# Designing a minibinder against a DUF1828 protein

The target was a DUF1828 domain-containing protein from Planctomycetota.

Target sequence: MTMGVQSAELLDAVRSRARDAGVFGEDIRIENGMLICPAKNPAAPADYRVTVDDNGVVWVELVTADRWLSESVETDLVHTGDKLNELIDEELADLGWEGDASTFEHFRSDDLLFTFRSPVPDRSPEAVTTWLLAYEQCFRQLGDIDDSGEDD

Starting binder sequence: NPRKVIPMTLPVAEEGLTEKEKEEFIERLEEKIKNLSEKDREKFIKMAKRMLEEAKHMRNVNIYVGDYVIKIEIIKKPSRNQ

Modelled complex:
């Protein structure tokens, strides 16, 4: 009981902070134990999410059905000098974070949804919100920079 | 700077991975990353173990730690039964 209450309290606190930041679409909601923050004015439909796994690890995620967006982010992460985890680490440092460097995973599921996610090292609402906002800022910037409709 | 790519494949039957198959994949992963720092190896193993629990529903997985990416191609196979 208390474990589920603590996770719900965390997600509620992060939801309030996400609403106050004003960077997401209007339908910020908690469903099935996850916080869902729609991307604002996305080039393709995308959601930012906060989830808590069975081991109590908190994840911040970007989820999209857009293969082009997923390939553009992967190209950045694998082949360029402006890596997403370096951008996230820079934003975290600007906010005073002194913890471990970010890690990242990216996968495609059978339903062709693409997930990019990182575990948050600290379960505090402040840390989770910082990571959520860093994800929004970094992926928004990658979408803007990569106006990829012009390439090959 | 580009990341160093470590390619791996993972056959997964319709019913998912057995515990033995998960253990064998982790052993292969440990060998491929043995020269990385202890901190990075621990992160890769932790993220890979989580991926293995969901692999039945995945097709491609990239795990990024430090200057490395492990690219895992999941190969779907029919059920083990005849």
């Amino acid at each position: 009981m208390t474990m589920g209450v603590q996770s719900a309290e965390l997600l509620d606190a992060v939801r309030s902070r996400a609403r106050d930041a004003g960077v997401f679409g209007e339908d910020i909601r908690i469903e099935n134990g996850m916080l869902i923050c729609p991307a604002k004015n996305p080039a393709a439909p995308a959601d930012y999410r906060v989830t808590v796994d069975d081991n109590g690890v908190v994840w911040v995620e970007l989820v999209t059905a857009d293969r082009w967006l997923s390939e553009s982010v992967e190209t950045d992460l694998v082949h360029t000098g402006d890596k997403l985890n370096e951008l996230i680490d820079e934003e975290l440092a600007d906010l005073g974070w002194e913890g471990d460097a970010s890690t990242f995973e990216h996968f495609r599921s059978d339903d062709l949804l693409f997930t990019f996610r990182s575990p948050v090292p600290d379960r505090s609402p402040e840390a989770v919100t910082t990571w959520l906002l860093a994800y929004e800022q970094c992926f928004r910037q990658l979408g803007d920079i990569d106006d990829s409709g012009e390439d090959d | 700077n580009p990341r160093k790519v470590i390619p791996m494949t993972l056959p997964v039957a319709e019913e998912g991975l057995t515990e033995k198959e998960k253990e064998e994949f982790i052993e292969r992963l440990e060998e491929k990353i043995k020269n990385l720092s202890e901190k990075d190896r621990e992160k890769f193993i932790k993220m890979a173990k989580r991926m293995l629990e969901e692999a039945k529903h995945m097709r491609n997985v990239n795990i990024y730690v430090g200057d490395y990416v492990i690219k895992i191609e999941i190969i779907k196979k029919p059920s083990r039964n005849q």

The structures and binding effects described here, however plausible, were computed rather than measured.

## Round 1: Arg57, Trp60 and Ile61

Let's talk about a binder with arginine in place of His57, tryptophan in place of Asn60 and isoleucine in place of Val61. Together these substitutions greatly helped predicted binding, and the variant became the current lead.

On the binder's second strand, Trp60 kept the backbone hydrogen bond to target Arg108 and traded asparagine's other hydrogen bond for packing against target His106, Phe107, Arg108 and Phe114. Ile61 touched target Glu105 as well as Phe107, while Arg57 preserved a backbone bond to target Asp110. A broad indole ring plausibly suited this aromatic patch, although it was not tested alone.

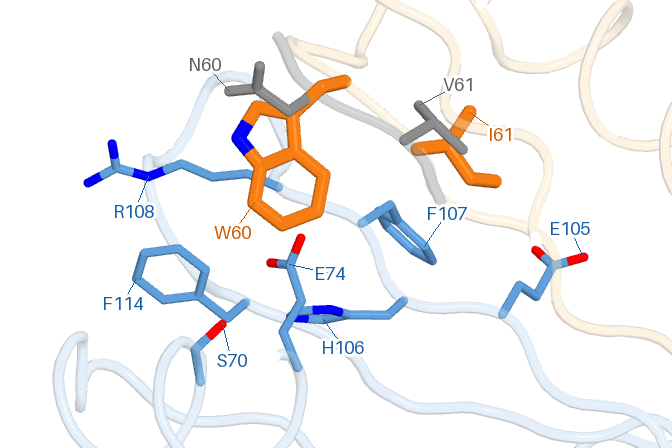
Tryptophan in place of Asn60 and isoleucine in place of Val61 near target His106, Phe107 and Phe114, with old side chains gray, new ones orange and target residues blue. Here and below, any dashes link polar atoms that lie close in one sampled model; the description keeps to bonds found in a majority of the models.

## Round 2: His57 and Gln59

Per the model, binding moved upward with histidine back in place of Arg57 and glutamine in place of Arg59. Both were carried forward.

Gln59 gave up a salt bridge to target Asp110 but added a hydrogen bond to target Arg108, and both positions kept their backbone bonds. A neutral amide may have been a better neighbor for that target arginine, though the two substitutions were not separated.

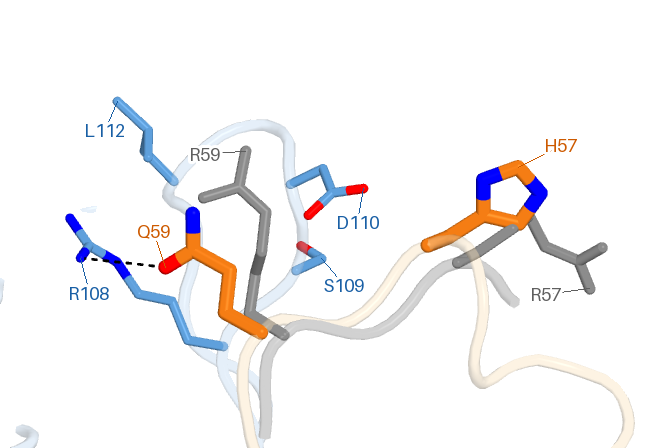
Glutamine in place of Arg59 and histidine in place of Arg57, near target Arg108 and Asp110.

## Round 3: Glu64 and Arg76

Versus the current lead, the variant with glutamate in place of Tyr64 and arginine in place of Lys76 was predicted to be much the weaker binder, and was dropped.

Arg76 retained the salt bridge to target Asp110. Glu64 still met target Phe104 and now touched target Asn85, but binder Arg3 and Asn62 lost hydrogen bonds to target Val78 and Glu74, respectively. A carboxylate probably made a poorer partner for phenylalanine than an aromatic ring had.

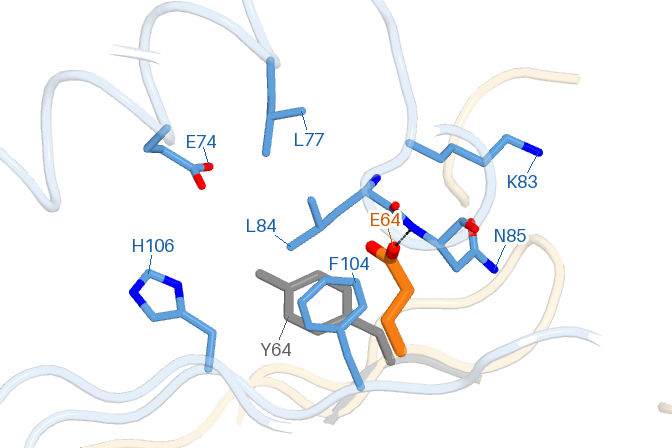
Glutamate in place of Tyr64, near target Leu77, Asn85 and Phe104.

## Round 4: Gln46 and Val61

With glutamine in place of Lys46 and valine back in place of Ile61, the modelled grip on the target was tighter than before. This variant became the current lead.

On the binder's second helix, Gln46 rested against target Val57, whereas lysine had made no lasting contact. The smaller Val61 still reached target Glu105 and Phe107. Binder Arg50 also gained a hydrogen bond to target Thr51, a salt bridge to target Glu61 and packing against target Arg117, suggesting a better-seated helix.

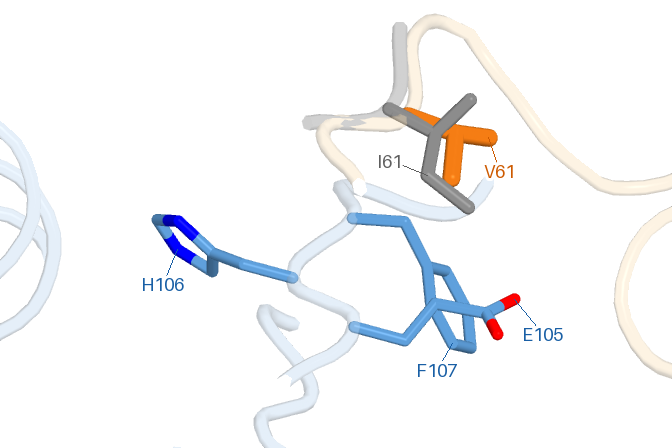
Valine in place of Ile61, near target Glu105 and Phe107.

## Round 5: Tyr50 and Glu59

As I read the prediction, tyrosine in place of Arg50 with glutamate in place of Gln59 was a loss for binding. Neither was kept.

Tyr50 lay against target Val57 and Trp59 but lacked arginine's polar links to target Thr51 and Glu61. Glu59 formed a salt bridge with target Arg108 while losing packing there and on target Ser109. The new charge pair apparently could not cover these losses.

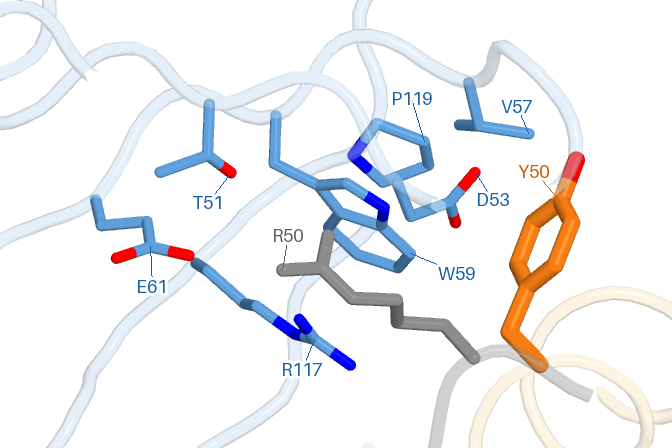
Tyrosine in place of Arg50, near target Val57, Trp59 and Glu61.

## Round 6: Arg49 and Arg61

Against the current lead, arginine in place of both Lys49 and Val61 lost heavily on predicted binding, so the lead stood.

Position 49 had little contact either way. Arg61 paired with target Glu105 but brought positive charge close to target Arg117, and binder Met47 lost contact with target Trp59 and Pro119. The long, charged side chain may have disturbed the neighboring helix's packing.

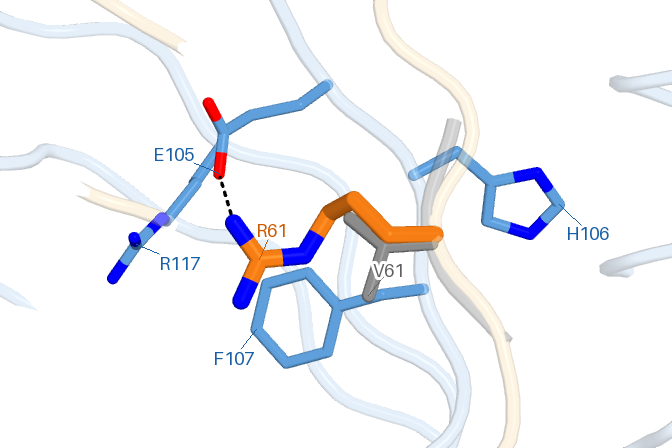
Arginine in place of Val61, near target Glu105, Phe107 and Arg117.

## Round 7: Asp1 and Lys5

Consider aspartate in place of Asn1 and lysine in place of Val5. They left predicted binding about the same and were not adopted.

Both original residues had only grazed the target. Asp1 made a backbone hydrogen bond to target Lys83, while Lys5 found no stable partner. Binder Arg3 exchanged its bonds to target Leu77 and Val78 for contacts with target Asp76 and Lys83, perhaps an even trade.

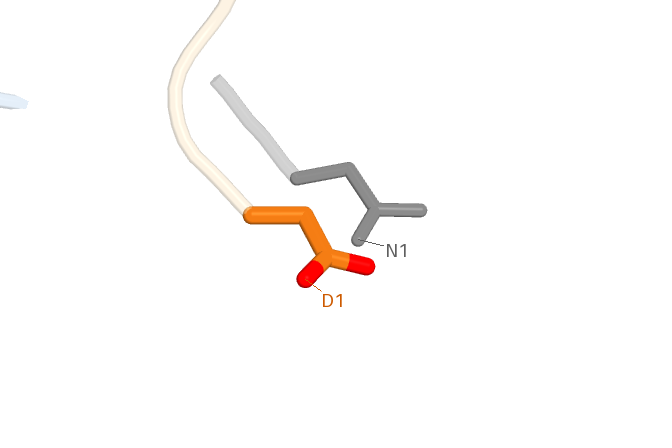
Aspartate in place of Asn1, with no target residue near enough to draw.

## Round 8: Val3 and Glu51

Per the model, binding moved sharply downward with valine in place of Arg3 and glutamate in place of Met51. Both were discarded.

From the binder's N-terminal loop, Arg3 had hydrogen-bonded to target Leu77, Val78 and Asn85 and paired with target Asp82, whereas Met51 had only brushed the target. Valine has no polar side chain for such a network, but the variant could not be placed reliably, so the cause remained uncertain.

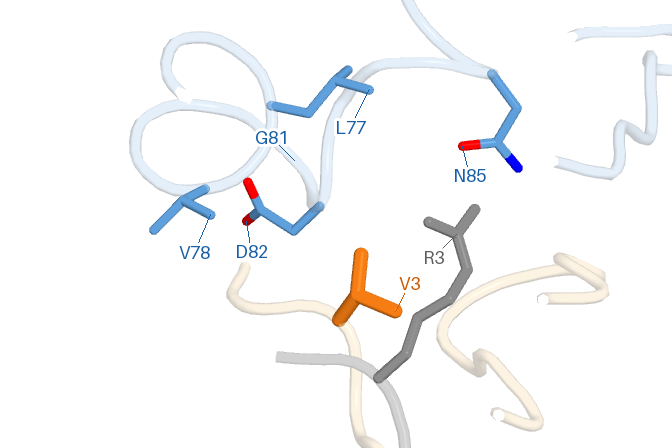
Valine in place of Arg3, near target Leu77, Asp82 and Asn85.

## Round 9: Tyr3 and Pro60

Versus the current lead, the variant with tyrosine in place of Arg3 and proline in place of Trp60 was computed to bind far more weakly, and was set aside.

Tyr3 hydrogen-bonded to target Leu84 and Asn85 but lacked the salt bridge to target Asp82. Pro60 scarcely reached the aromatic patch and lost the backbone bond to target Arg108, consistent with proline's missing amide hydrogen. The binder also shifted, and its Arg50 lost the links to target Thr51 and Glu61.

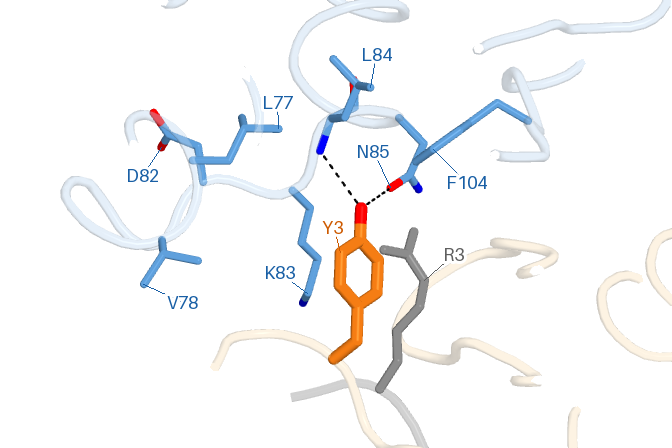
Tyrosine in place of Arg3, near target Lys83, Leu84 and Asn85.

## Round 10: Glu47, Arg56 and Thr64

With glutamate in place of Met47, arginine in place of Lys56 and threonine in place of Tyr64, the predicted grip was much looser. None was kept.

Met47 had nestled among target Trp59, Thr103, Phe104, Glu105 and Pro119. Glutamate lost both aromatic contacts and put negative charge beside target Glu105. Thr64 no longer reached target Leu77 and Val78, while position 56 stayed peripheral. Repulsion and lost hydrophobic packing probably both contributed.

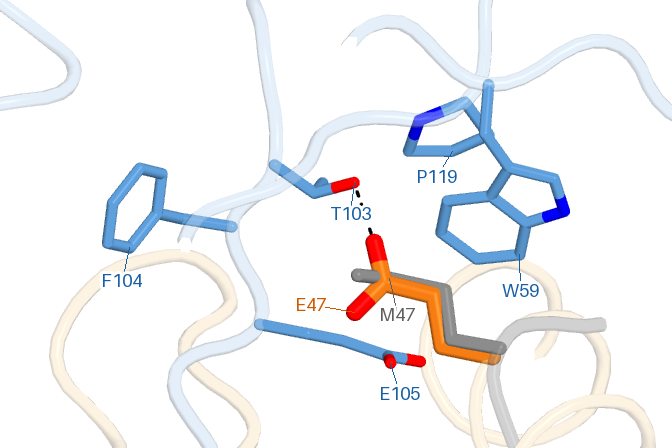
Glutamate in place of Met47, near target Trp59, Thr103 and Glu105.

## Round 11: Ser50, Phe58 and Asn61

The way I see it, serine in place of Arg50, phenylalanine in place of Met58 and asparagine in place of Val61 amounted to a large predicted loss. The current lead remained.

Ser50 hardly touched the target, apparently too short to reproduce arginine's network. Phe58 contacted target Phe107 as methionine had, and Asn61 swapped packing on target Glu105 for a hydrogen bond. The clearest damage lay at position 50, though its share was unknown.

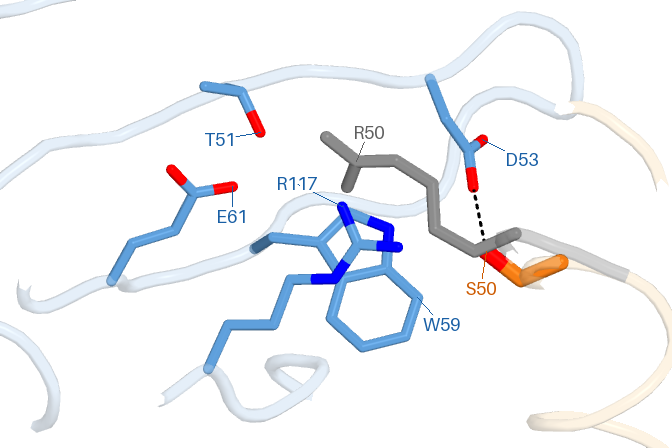
Serine in place of Arg50, near target Thr51, Trp59 and Glu61.

## Round 12: Gln58, Val60 and Ala69

Against the current lead, glutamine in place of Met58, valine in place of Trp60 and alanine in place of Val69 lost badly on computed binding and were dropped.

Gln58 added a hydrogen bond to target Ser109, and Ala69 gave up only a faint contact. Val60 kept the backbone bond to target Arg108 but none of tryptophan's packing, suggesting that strand pairing could not make up for an uncovered aromatic patch.

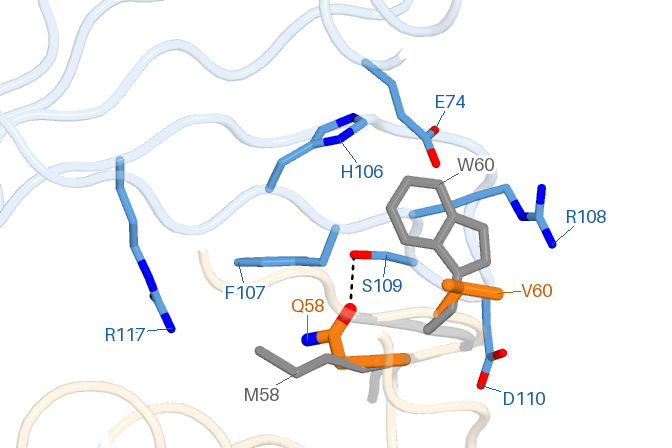
Valine in place of Trp60 and glutamine in place of Met58, near target Phe107, Arg108 and Ser109.

## Round 13: Asp53, Leu56 and Leu61

Let's turn to aspartate in place of Glu53 and leucine in place of both Lys56 and Val61. Predicted binding hardly changed, and the current lead stayed.

Leu61 preserved the packing against target Glu105 and Phe107, and Leu56 remained marginal. Binder Asp53 lost packing and a hydrogen bond at target Asp54 but also escaped the like charge of target Asp53, changes that may have offset each other.

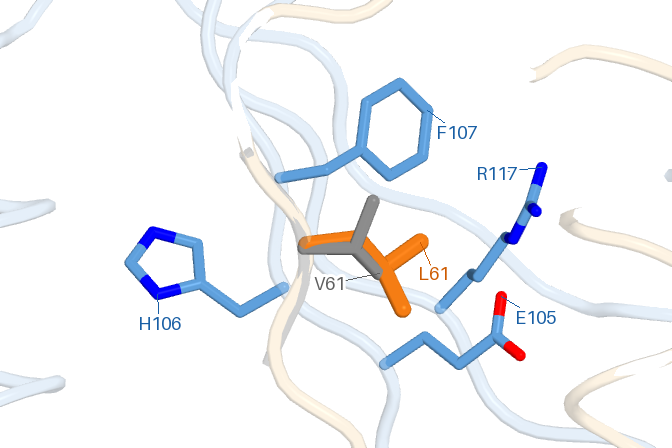
Leucine in place of Val61, near target Glu105 and Phe107.

## Round 14: Lys46, Arg47 and Asn57

In the model, binding moved downward with lysine in place of Gln46, arginine in place of Met47 and asparagine in place of His57. None went forward.

Lys46 lost touch with target Val57. Arg47 hydrogen-bonded to target Thr103 but abandoned target Trp59, Phe104 and Pro119, while Asn57 kept its backbone bond. Sparser packing along the binder helix was a likely cause.

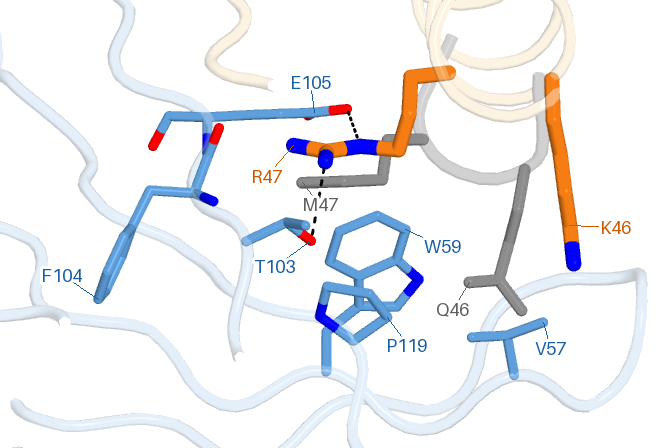
Arginine in place of Met47 and lysine in place of Gln46, near target Val57, Trp59 and Thr103.

## Round 15: Tyr3, Phe59 and Tyr60

Versus the current lead, the variant with tyrosine in place of both Arg3 and Trp60, plus phenylalanine in place of Gln59, was expected to bind more weakly. It was not retained.

Tyr3 again lacked the salt bridge to target Asp82, while Phe59 spread onto target Asp110 and Leu112. Tyr60 hydrogen-bonded to target His106 but lost target Phe114 and the backbone bond to target Arg108. The binder also changed position, making blame hard to assign.

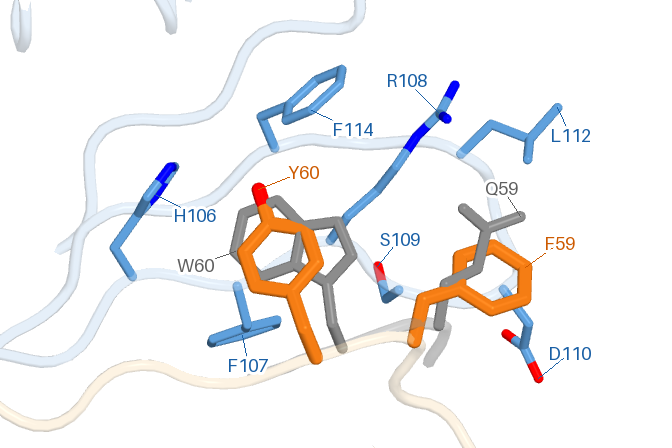
Tyrosine in place of Trp60 and phenylalanine in place of Gln59, near target His106, Leu112 and Phe114.

## Round 16: Leu5 and Ser59

With leucine in place of Val5 and serine in place of Gln59, the modelled grip was neither clearly tighter nor looser. The current lead was unchanged.

Leu5 made no persistent contact. Ser59 lost glutamine's packing but still hydrogen-bonded to target Arg108, with an added bond to its backbone, so a small, neutral polar residue seemed sufficient.

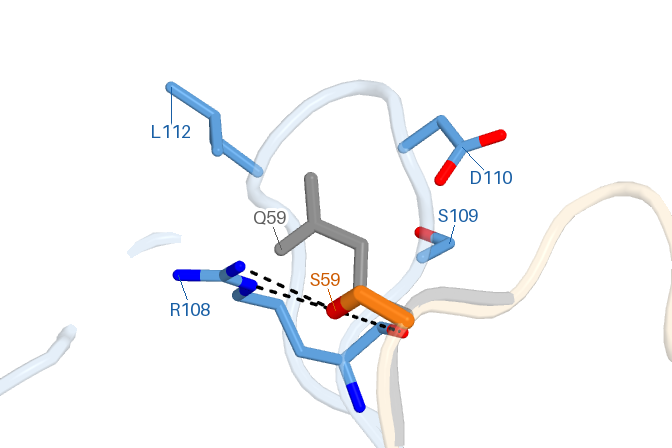
Serine in place of Gln59, near target Arg108 and Ser109.

## Round 17: Asn61 and Ile62

On my reading, asparagine in place of Val61 with isoleucine in place of Asn62 was a loss for predicted binding. Neither was adopted.

Asn61 hydrogen-bonded to target Glu105 instead of packing against it. Ile62 made the opposite exchange at target Glu74, keeping its backbone bond to target His106. This stretch of strand seemed to prefer a nonpolar residue followed by a polar one.

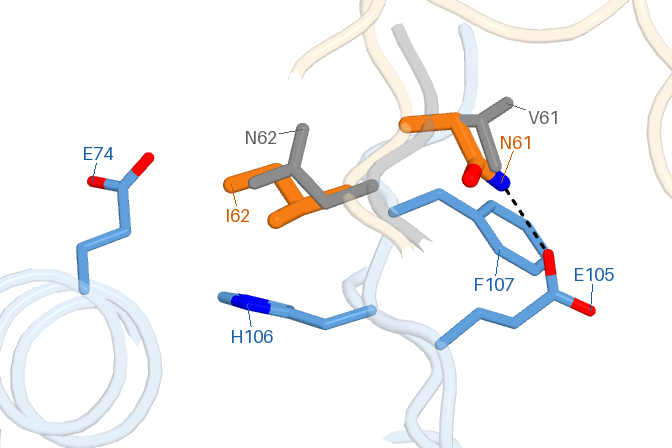
Isoleucine in place of Asn62 and asparagine in place of Val61, near target Glu74 and Glu105.

## Round 18: Arg39 and Tyr51

Against the current lead, arginine in place of Lys39 and tyrosine in place of Met51 lost by a wide predicted margin and were discarded.

Arg39 kept the positive charge yet lost the salt bridge to target Asp100. Tyr51 hydrogen-bonded to target Glu105 and Arg117, but binder Lys43 and Met47 came away from target Thr103, and Met47 from target Trp59. The bulky ring may have made its contacts at its neighbors' expense.

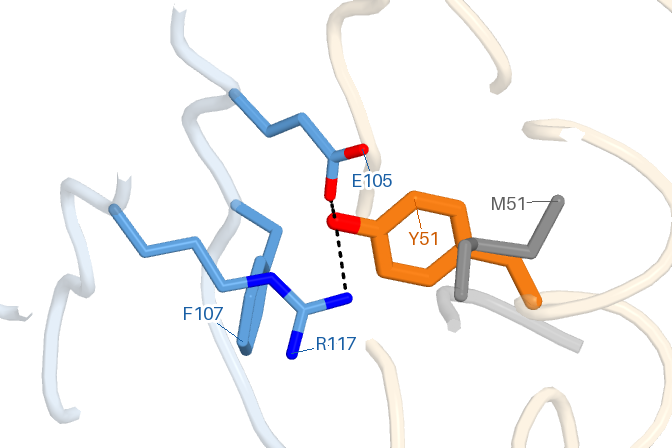
Tyrosine in place of Met51, near target Glu105, Phe107 and Arg117.

## Round 19: His50 and Tyr54

Let's talk about histidine in place of Arg50 and tyrosine in place of Glu54. They hurt predicted binding and were not kept.

His50 leaned on target Val57 and Trp59 without bonding to target Thr51 or Glu61. Tyr54 only skimmed target Arg117, with which glutamate had paired. Removing complementary charges from the binder helix probably explained the decline.

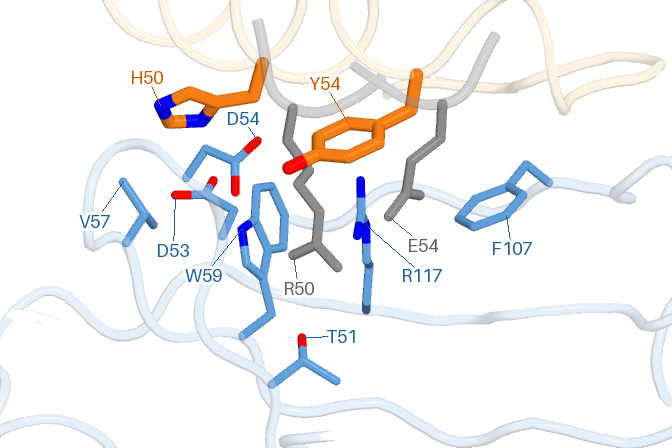
Histidine in place of Arg50 and tyrosine in place of Glu54, near target Trp59 and Arg117.

## The final design

The best design overall came from round 4: NPRKVIPMTLPVAEEGLTEKEKEEFIERLEEKIKNLSEKDREKFIQMAKRMLEEAKHMQWVNIYVGDYVIKIEIIKKPSRNQ

It carried glutamine in place of both Lys46 and Arg59, and tryptophan in place of Asn60. It was predicted to bind far better than the starting design, with a confidently modelled interface.

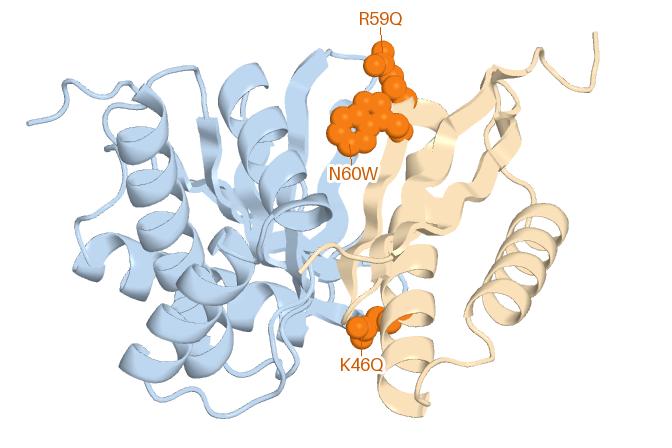
The final complex, with the target pale blue, the binder pale orange and side chains that differ from the start as orange spheres.

## What this target wants from a binder

The predictions favored a binder strand paired, backbone to backbone, with target Phe104, His106 and Arg108. Along it they preferred a neutral polar residue at 59, tryptophan at 60, an aliphatic residue such as valine or leucine at 61, asparagine at 62 and tyrosine at 64.

On the binder helix, they favored glutamine at 46, flexible nonpolar methionine at 47, and Lys39, Arg50 and Glu54 opposite target Asp100, Glu61 and Arg117, respectively. Binder Arg3 supplied a further polar anchor around target Asp82, while positions 1 and 5 appeared tolerant.

The predictions disfavored variants with charge at binder positions 47, 61 or 64, smaller residues at 60, tyrosine at 51 or a replacement for Arg50. New hydrogen bonds and salt bridges often failed to offset lost packing. Because every round combined substitutions, each single-position preference remained an inference.